Single substitutions in a minibinder against acyl carrier protein

The target was acyl carrier protein from Pseudomonadota.

Target sequence: MASNYDDILQKLNEHLKQFCPPEIEITPDTDLINQLAIDSVKLLNLVMEIEDEFDISVPLNALADVQTVHELANLIHQIKSAQ

Starting binder sequence: SNDPQALKNIFEDLADRTTEAADAGDKRALRGIRGESKSTIAAIKAGKFPQYTPKEQKMYIFLFQFLIAVIMHKKARIDAAEAANN

Backbone model:
């Protein structure tokens, strides 16, 4: 069954919390690079976790359009919907 | 004027070529793409893309660094597969 956007967002937030201090509040507008300080290796690990969680293949070229948590969740949702 | 899509186009080209090279096991191509990625980072830091805000420049530097990490991961997987075939 394809996940709806809200379910995707909730699961994405769970993955993102492992990369930031527990006191950081993650919102859909949170900037992945500037506010979460995710480095390149952490992003690689996050992408692999997303691919396993949602059973998708994330096109690397699509990441240029993604800056915020909500934009990443939207990309996941679009990929799932196209399956 | 300076193309507002210049870095996005470069990134998408290098990302597509990374996927193709990794799927083909082509370590020489991966090395070249890594070099192109490093050269692009250096060009951003040298001010060659003034059409981008500092925030956008930081984002693209990060994306090219991410692509380098992907390349190194794919190379390690190719090396492991080659070692397993002995």

All structures, and the effects of all substitutions, were inferred from computational predictions rather than measured.

1. The first trial made Leu63→Tyr in helix 3 of the binder, where the leucine rested against target Ala64. Predicted affinity decreased. The tyrosine reached target Ile33, Leu63 and Ala64 and hydrogen-bonded to the target backbone at Leu63 and Val66. These added contacts did not explain the loss, although the ring may have been too bulky for the site.

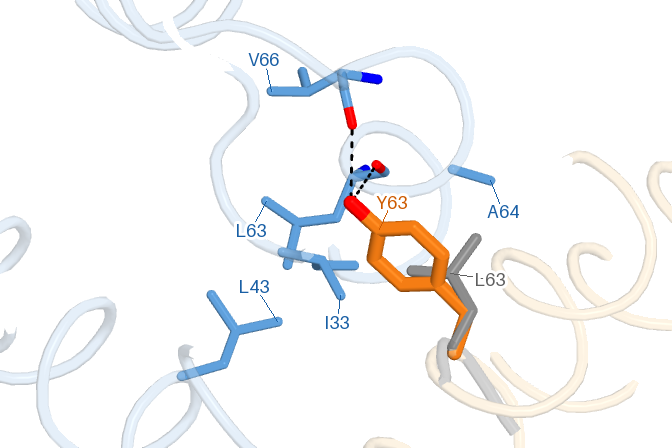
Leu63→Tyr near target Ile33, Leu63, Ala64 and Val66, with the old side chain in gray, the new one in orange and target residues in blue. Dashes in these pictures mark polar contacts in a single prediction; a bond that most other predictions lack is treated as absent in the text.

2. Asp16→Gln, in binder helix 1, replaced a residue that formed a hydrogen bond with target Asn61. The substitution lowered predicted affinity. Glutamine found no lasting partner on the target, suggesting that the shorter, charged aspartate was better placed to meet the asparagine.

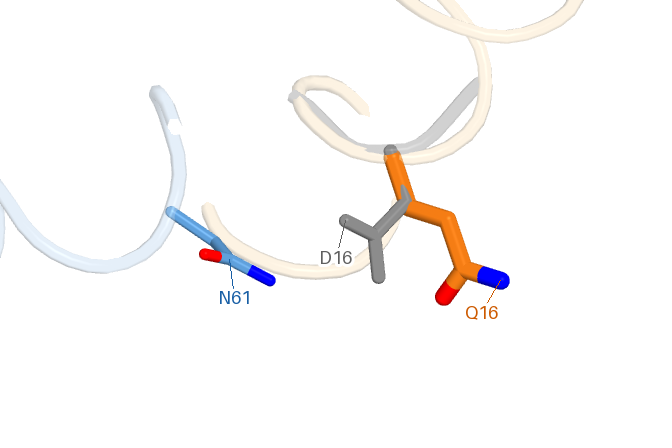
Asp16→Gln beside target Asn61.

3. Ala76→Glu put an acidic side chain at a helix 3 position that had no persistent contact with the target. Predicted affinity increased, and this design became the running best. The glutamate also stayed clear of the target, although binder Asp16 now lay against target Asn61. The contacts offered no direct explanation, so the benefit may have been indirect.

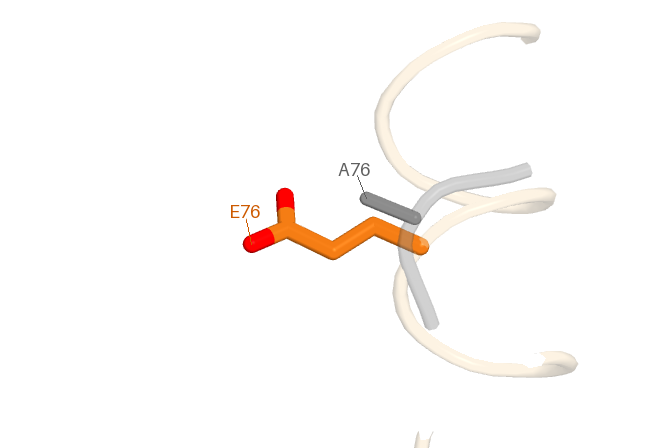
Ala76→Glu, with no target residue near enough to be drawn.

4. Ala15→Leu enlarged a helix 1 residue that sat against target Leu60 and Asn61. A large decrease in predicted affinity followed, and the binder could no longer be placed reliably on the target. The helix probably approached so closely here that a methyl group fitted where a leucine could not.

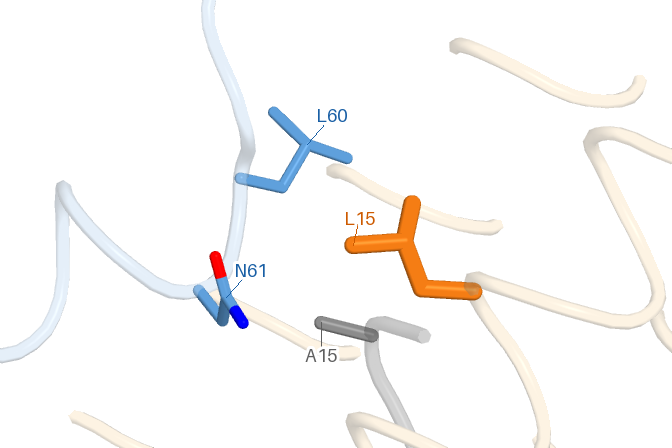
Ala15→Leu with target Leu60 and Asn61.

5. Leu63→Val shortened the binder side chain that touched target Ala64 while keeping it hydrophobic. Predicted affinity fell sharply, and the arrangement of the complex became uncertain. Valine branches next to the backbone and suits a helix less well than leucine. Together with the tyrosine result, this suggested that shape mattered more here than hydrophobicity alone.

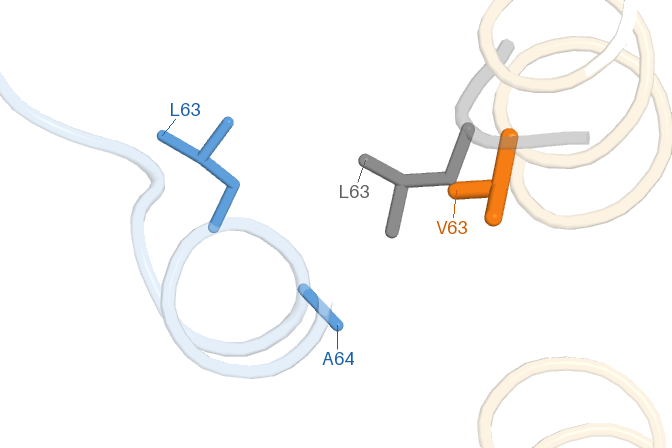
Binder Leu63→Val with target Leu63 and Ala64.

6. Leu63→Glu brought a negative charge to the same contact with target Ala64. This variant had lower predicted affinity than the running best. Glutamate still touched Ala64, but binder Ala15 and Asp16 lost their packing against target Asn61. A carboxylate may have been costly to bury beside this nonpolar patch, disturbing the fit of helix 1.

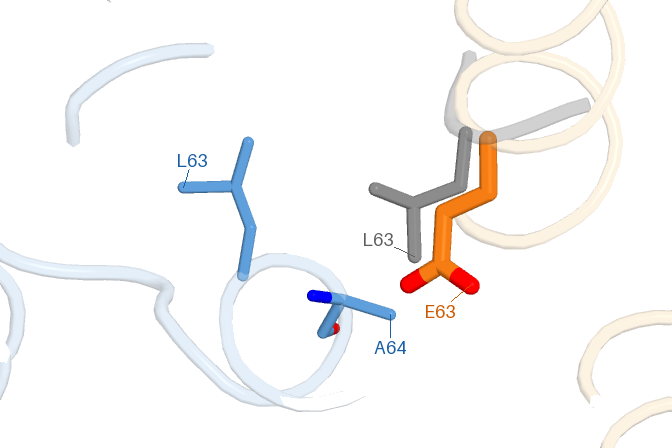
Binder Leu63→Glu with target Leu63 and Ala64.

7. Met59→Arg changed a helix 3 residue that leaned on target Gln67. The substitution raised predicted affinity and was carried forward. Arginine kept the Gln67 contact and added hydrogen bonds to the target backbone at Ala64 and Val66, while binder Leu63 eased away from Ala64. The gain plausibly came from a long side chain able to donate hydrogen bonds to the carbonyls left exposed at the end of a target helix.

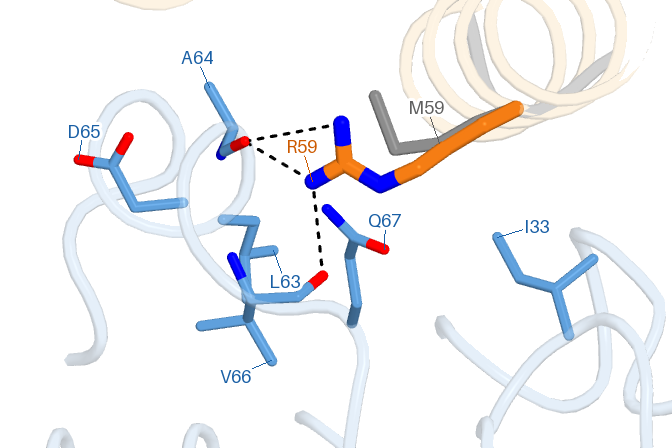
Met59→Arg with target residues including Ala64, Val66 and Gln67.

8. Leu67→Ala trimmed a helix 3 side chain that only grazed target Leu60. Predicted affinity decreased greatly. The alanine remained marginal to the interface, but the contacts of helix 1 shifted: binder Phe11 and Thr18 met target Leu60, and binder Phe11 and Asp16 lost their packing against target Asn61. The leucine may therefore have served to hold the binder's helices in position.

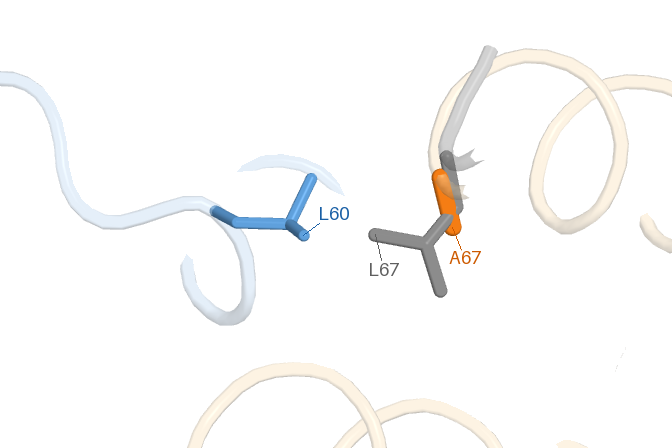
Leu67→Ala near target Leu60.

9. Phe11→Ile exchanged the helix 1 ring that lay over target Asn61 and Ala64 for a branched aliphatic group. The result was a steep drop in predicted affinity, with no dependable model of the bound state. Hydrophobicity alone seemed insufficient to replace the size and flat shape of phenylalanine.

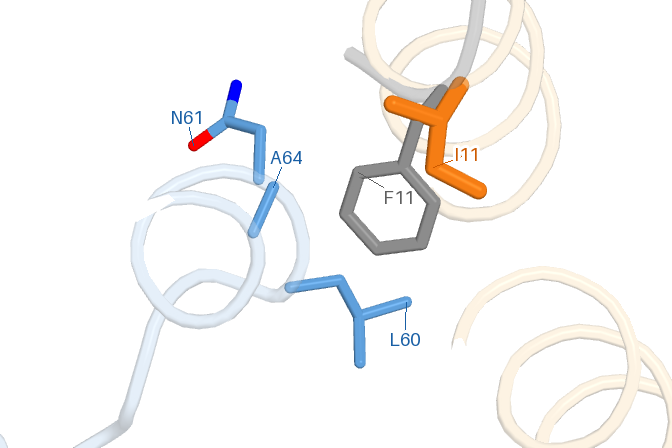
Phe11→Ile with target Leu60, Asn61 and Ala64.

10. Leu63→Asn altered the binder leucine that, in the running best, only brushed target Leu63 and Ala64. Predicted affinity was essentially unchanged, and the leucine was retained. Asparagine touched target Ala64 and hydrogen-bonded to its backbone, and binder Arg59 gained contacts with target Ile33 and Leu63. Losses included the salt bridge between binder Lys8 and target Asp65. Asparagine may have been tolerated because it resembles leucine in outline more than tyrosine, valine or glutamate does, although it alone was tried alongside Arg59.

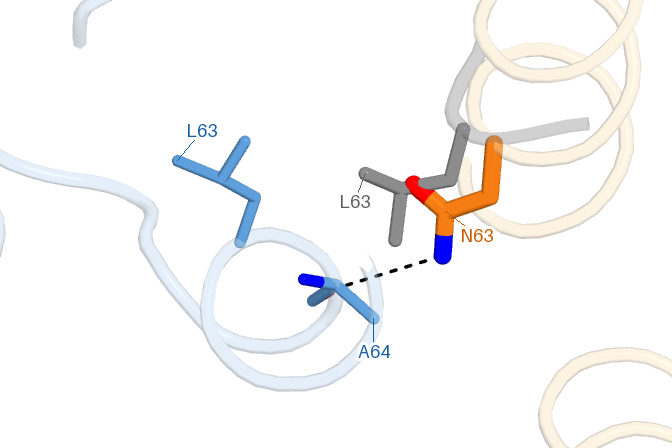
Binder Leu63→Asn with target Leu63 and Ala64.

11. Phe62→Tyr added a hydroxyl to the helix 3 ring nestled among target Ile33, Ile38, Asp39, Ser40 and Leu43. Predicted affinity went down. Tyrosine preserved these contacts and formed hydrogen bonds to the target backbone at Ile38 and Asp39, so no lost contact accounted for the decrease. Possibly the new bonds did not repay the cost of stripping water from the hydroxyl.

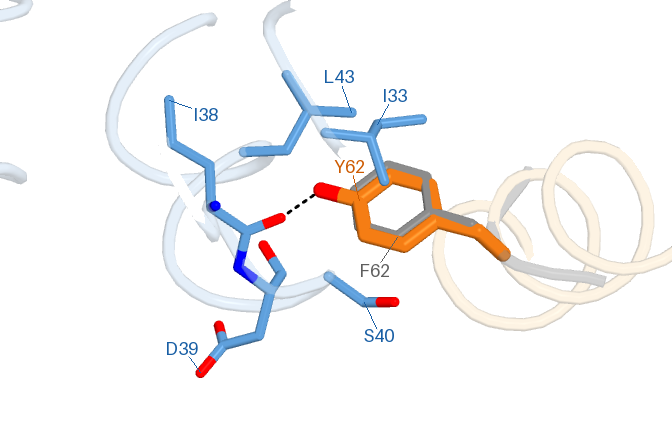
Phe62→Tyr among target Ile33, Ile38, Asp39, Ser40 and Leu43.

12. Glu12→Gln neutralized a helix 1 residue that touched target Asn61 and lay near the similarly charged target Asp65. Predicted affinity rose, and the substitution joined the running best. Glutamine hydrogen-bonded to the backbone of target Asn61 and fitted against both Asn61 and Ala64, while binder Phe11 gave up its Asn61 contact. Relief of charge repulsion and the new hydrogen bond probably both contributed.

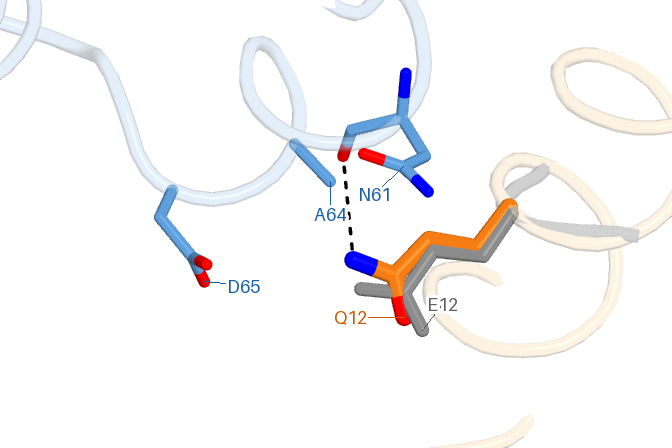
Glu12→Gln with target Asn61, Ala64 and Asp65.

13. Phe11→Asp placed a short acidic side chain where the binder's ring still covered target Ala64. The loss of predicted affinity was large. Aspartate scarcely reached Ala64, and binder Gln12 lost its hold on target Asn61 and Ala64. New contacts elsewhere, such as binder Thr18 with target Leu60, did not compensate. Removing the ring's bulk was a likely cause, perhaps worsened by adding negative charge near an acidic target.

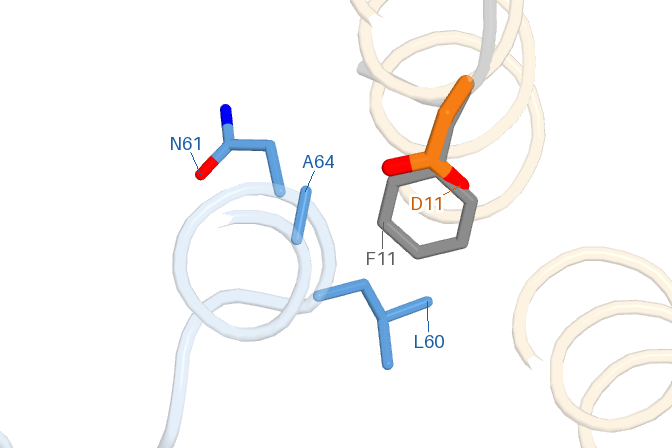
Phe11→Asp with target Leu60, Asn61 and Ala64.

14. Phe66→Leu reduced a helix 3 residue whose ring spanned target Leu43, Leu44, Leu60 and Leu63, and whose backbone hydrogen-bonded to target Ser40. Predicted affinity declined. Leucine reached target Leu43 and Leu44 but no longer Leu60 or Leu63, and binder His73 lost contact with target Leu44. The smaller side chain was apparently unable to bridge the hydrophobic groove between the target helices.

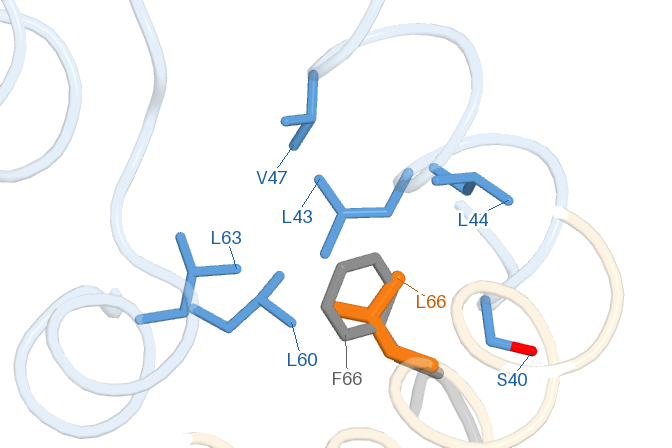
Phe66→Leu with target Ser40, Leu43, Leu44, Val47, Leu60 and Leu63.

15. Phe11→Val set a small hydrophobic residue at the binder's contact with target Ala64. Predicted affinity dropped far below that of the running best, and valine made only glancing contact with Ala64. Since isoleucine, aspartate and valine were all very costly, the ring seemed to matter more than its modest target contact implied, perhaps by also supporting the binder's own packing.

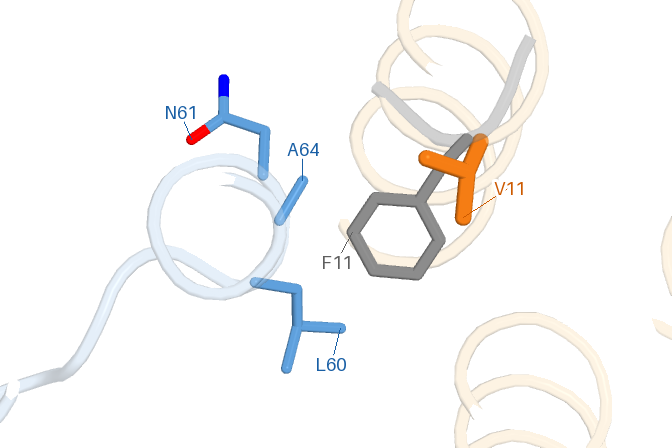
Phe11→Val with target Leu60, Asn61 and Ala64.

16. Gln12→Tyr replaced the binder glutamine that touched target Asn61 and Ala64 and bonded to the Asn61 backbone. The trial gave a decrease in predicted affinity. Tyrosine stayed against Asn61 and hydrogen-bonded to target Asp65, but lacked the backbone bond and the Ala64 contact. Binder Phe11 also took over from Asp16 in packing against Asn61. A flexible, neutral amide appeared to suit this site better than either a ring or an acid.

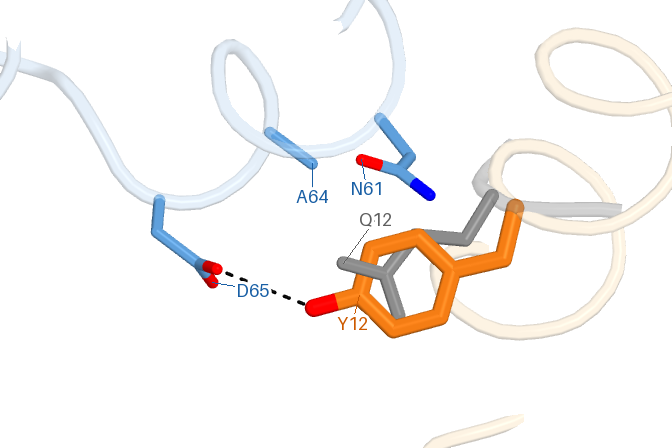
Gln12→Tyr with target Asn61, Ala64 and Asp65.

17. His73→Trp enlarged the helix 3 ring that rested on target Leu44 and Met48. Predicted affinity stayed about level, so histidine was kept. Tryptophan touched the same target residues, suggesting that its extra surface found little more to cover at this edge of the interface.

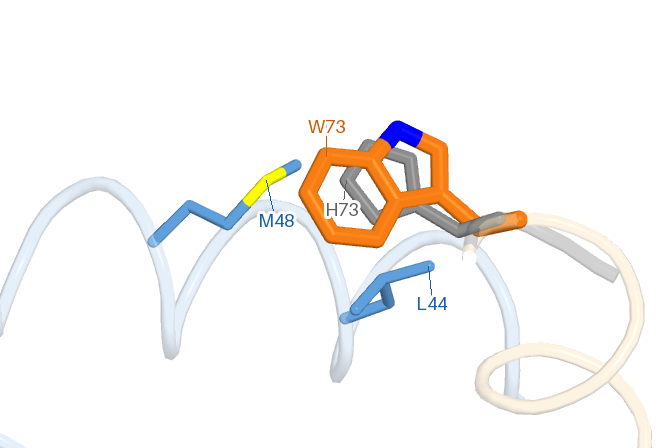
His73→Trp beside target Leu44 and Met48.

18. Phe66→Asn substituted a small polar residue for the binder ring lying across target Leu43, Leu44, Leu60 and Leu63. Predicted affinity decreased sharply, and no well-defined complex emerged. Given the milder loss with leucine, the groove probably required both nonpolar character and reach, and asparagine supplied neither.

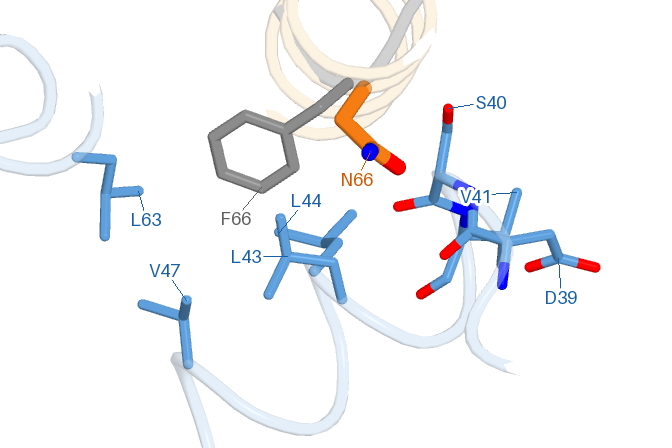
Phe66→Asn, overlaid on the earlier design's pose, with target residues including Ser40, Leu43, Leu44 and Leu63.

The best design overall carried Glu12→Gln + Met59→Arg + Ala76→Glu. Its predicted affinity was much higher than that of the starting binder, and its interface was modelled with confidence.

Final binder sequence: SNDPQALKNIFQDLADRTTEAADAGDKRALRGIRGESKSTIAAIKAGKFPQYTPKEQKRYIFLFQFLIAVIMHKKERIDAAEAANN

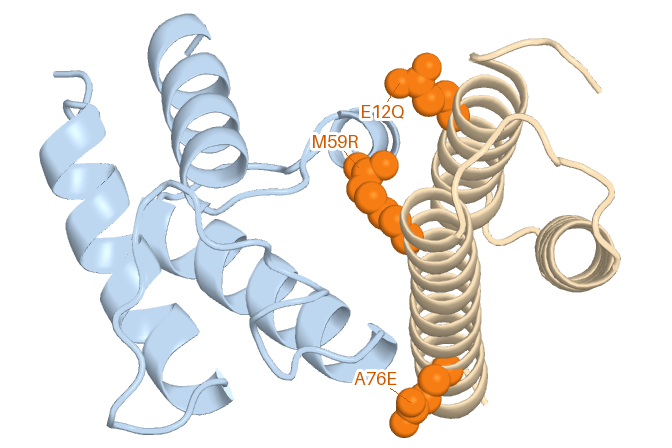
The whole final complex, with the target in pale blue, the binder in pale orange and the side chains that differ from the start as orange spheres.

Taken together, the predictions favored a hydrophobic center on binder helix 3. Phe62 lay against target Ile33 and the region from Ile38 to Leu43, and Phe66 bridged target Leu43, Leu44, Leu60 and Leu63. Binder Val70 and His73 extended this surface, with tryptophan tolerated at position 73. On helix 1, the preferred residues were a large aromatic Phe11, a small Ala15, a short Asp16 bonded to target Asn61 and a neutral Gln12 near target Asp65, which paired with binder Lys8. The predictions also favored a long hydrogen-bond donor, Arg59, directed at the target backbone, along with binder Leu67 and Glu76 despite their scant or absent target contact.

The changes to avoid, by the same predictions, were shrinking binder Phe11, Phe66 or Leu67, enlarging Ala15, exchanging Asp16 for glutamine, adding a hydroxyl to Phe62, placing an acid or a bulky ring at position 12, and departing from a leucine-like shape at position 63. Additional hydrogen bonds did not by themselves ensure higher predicted affinity.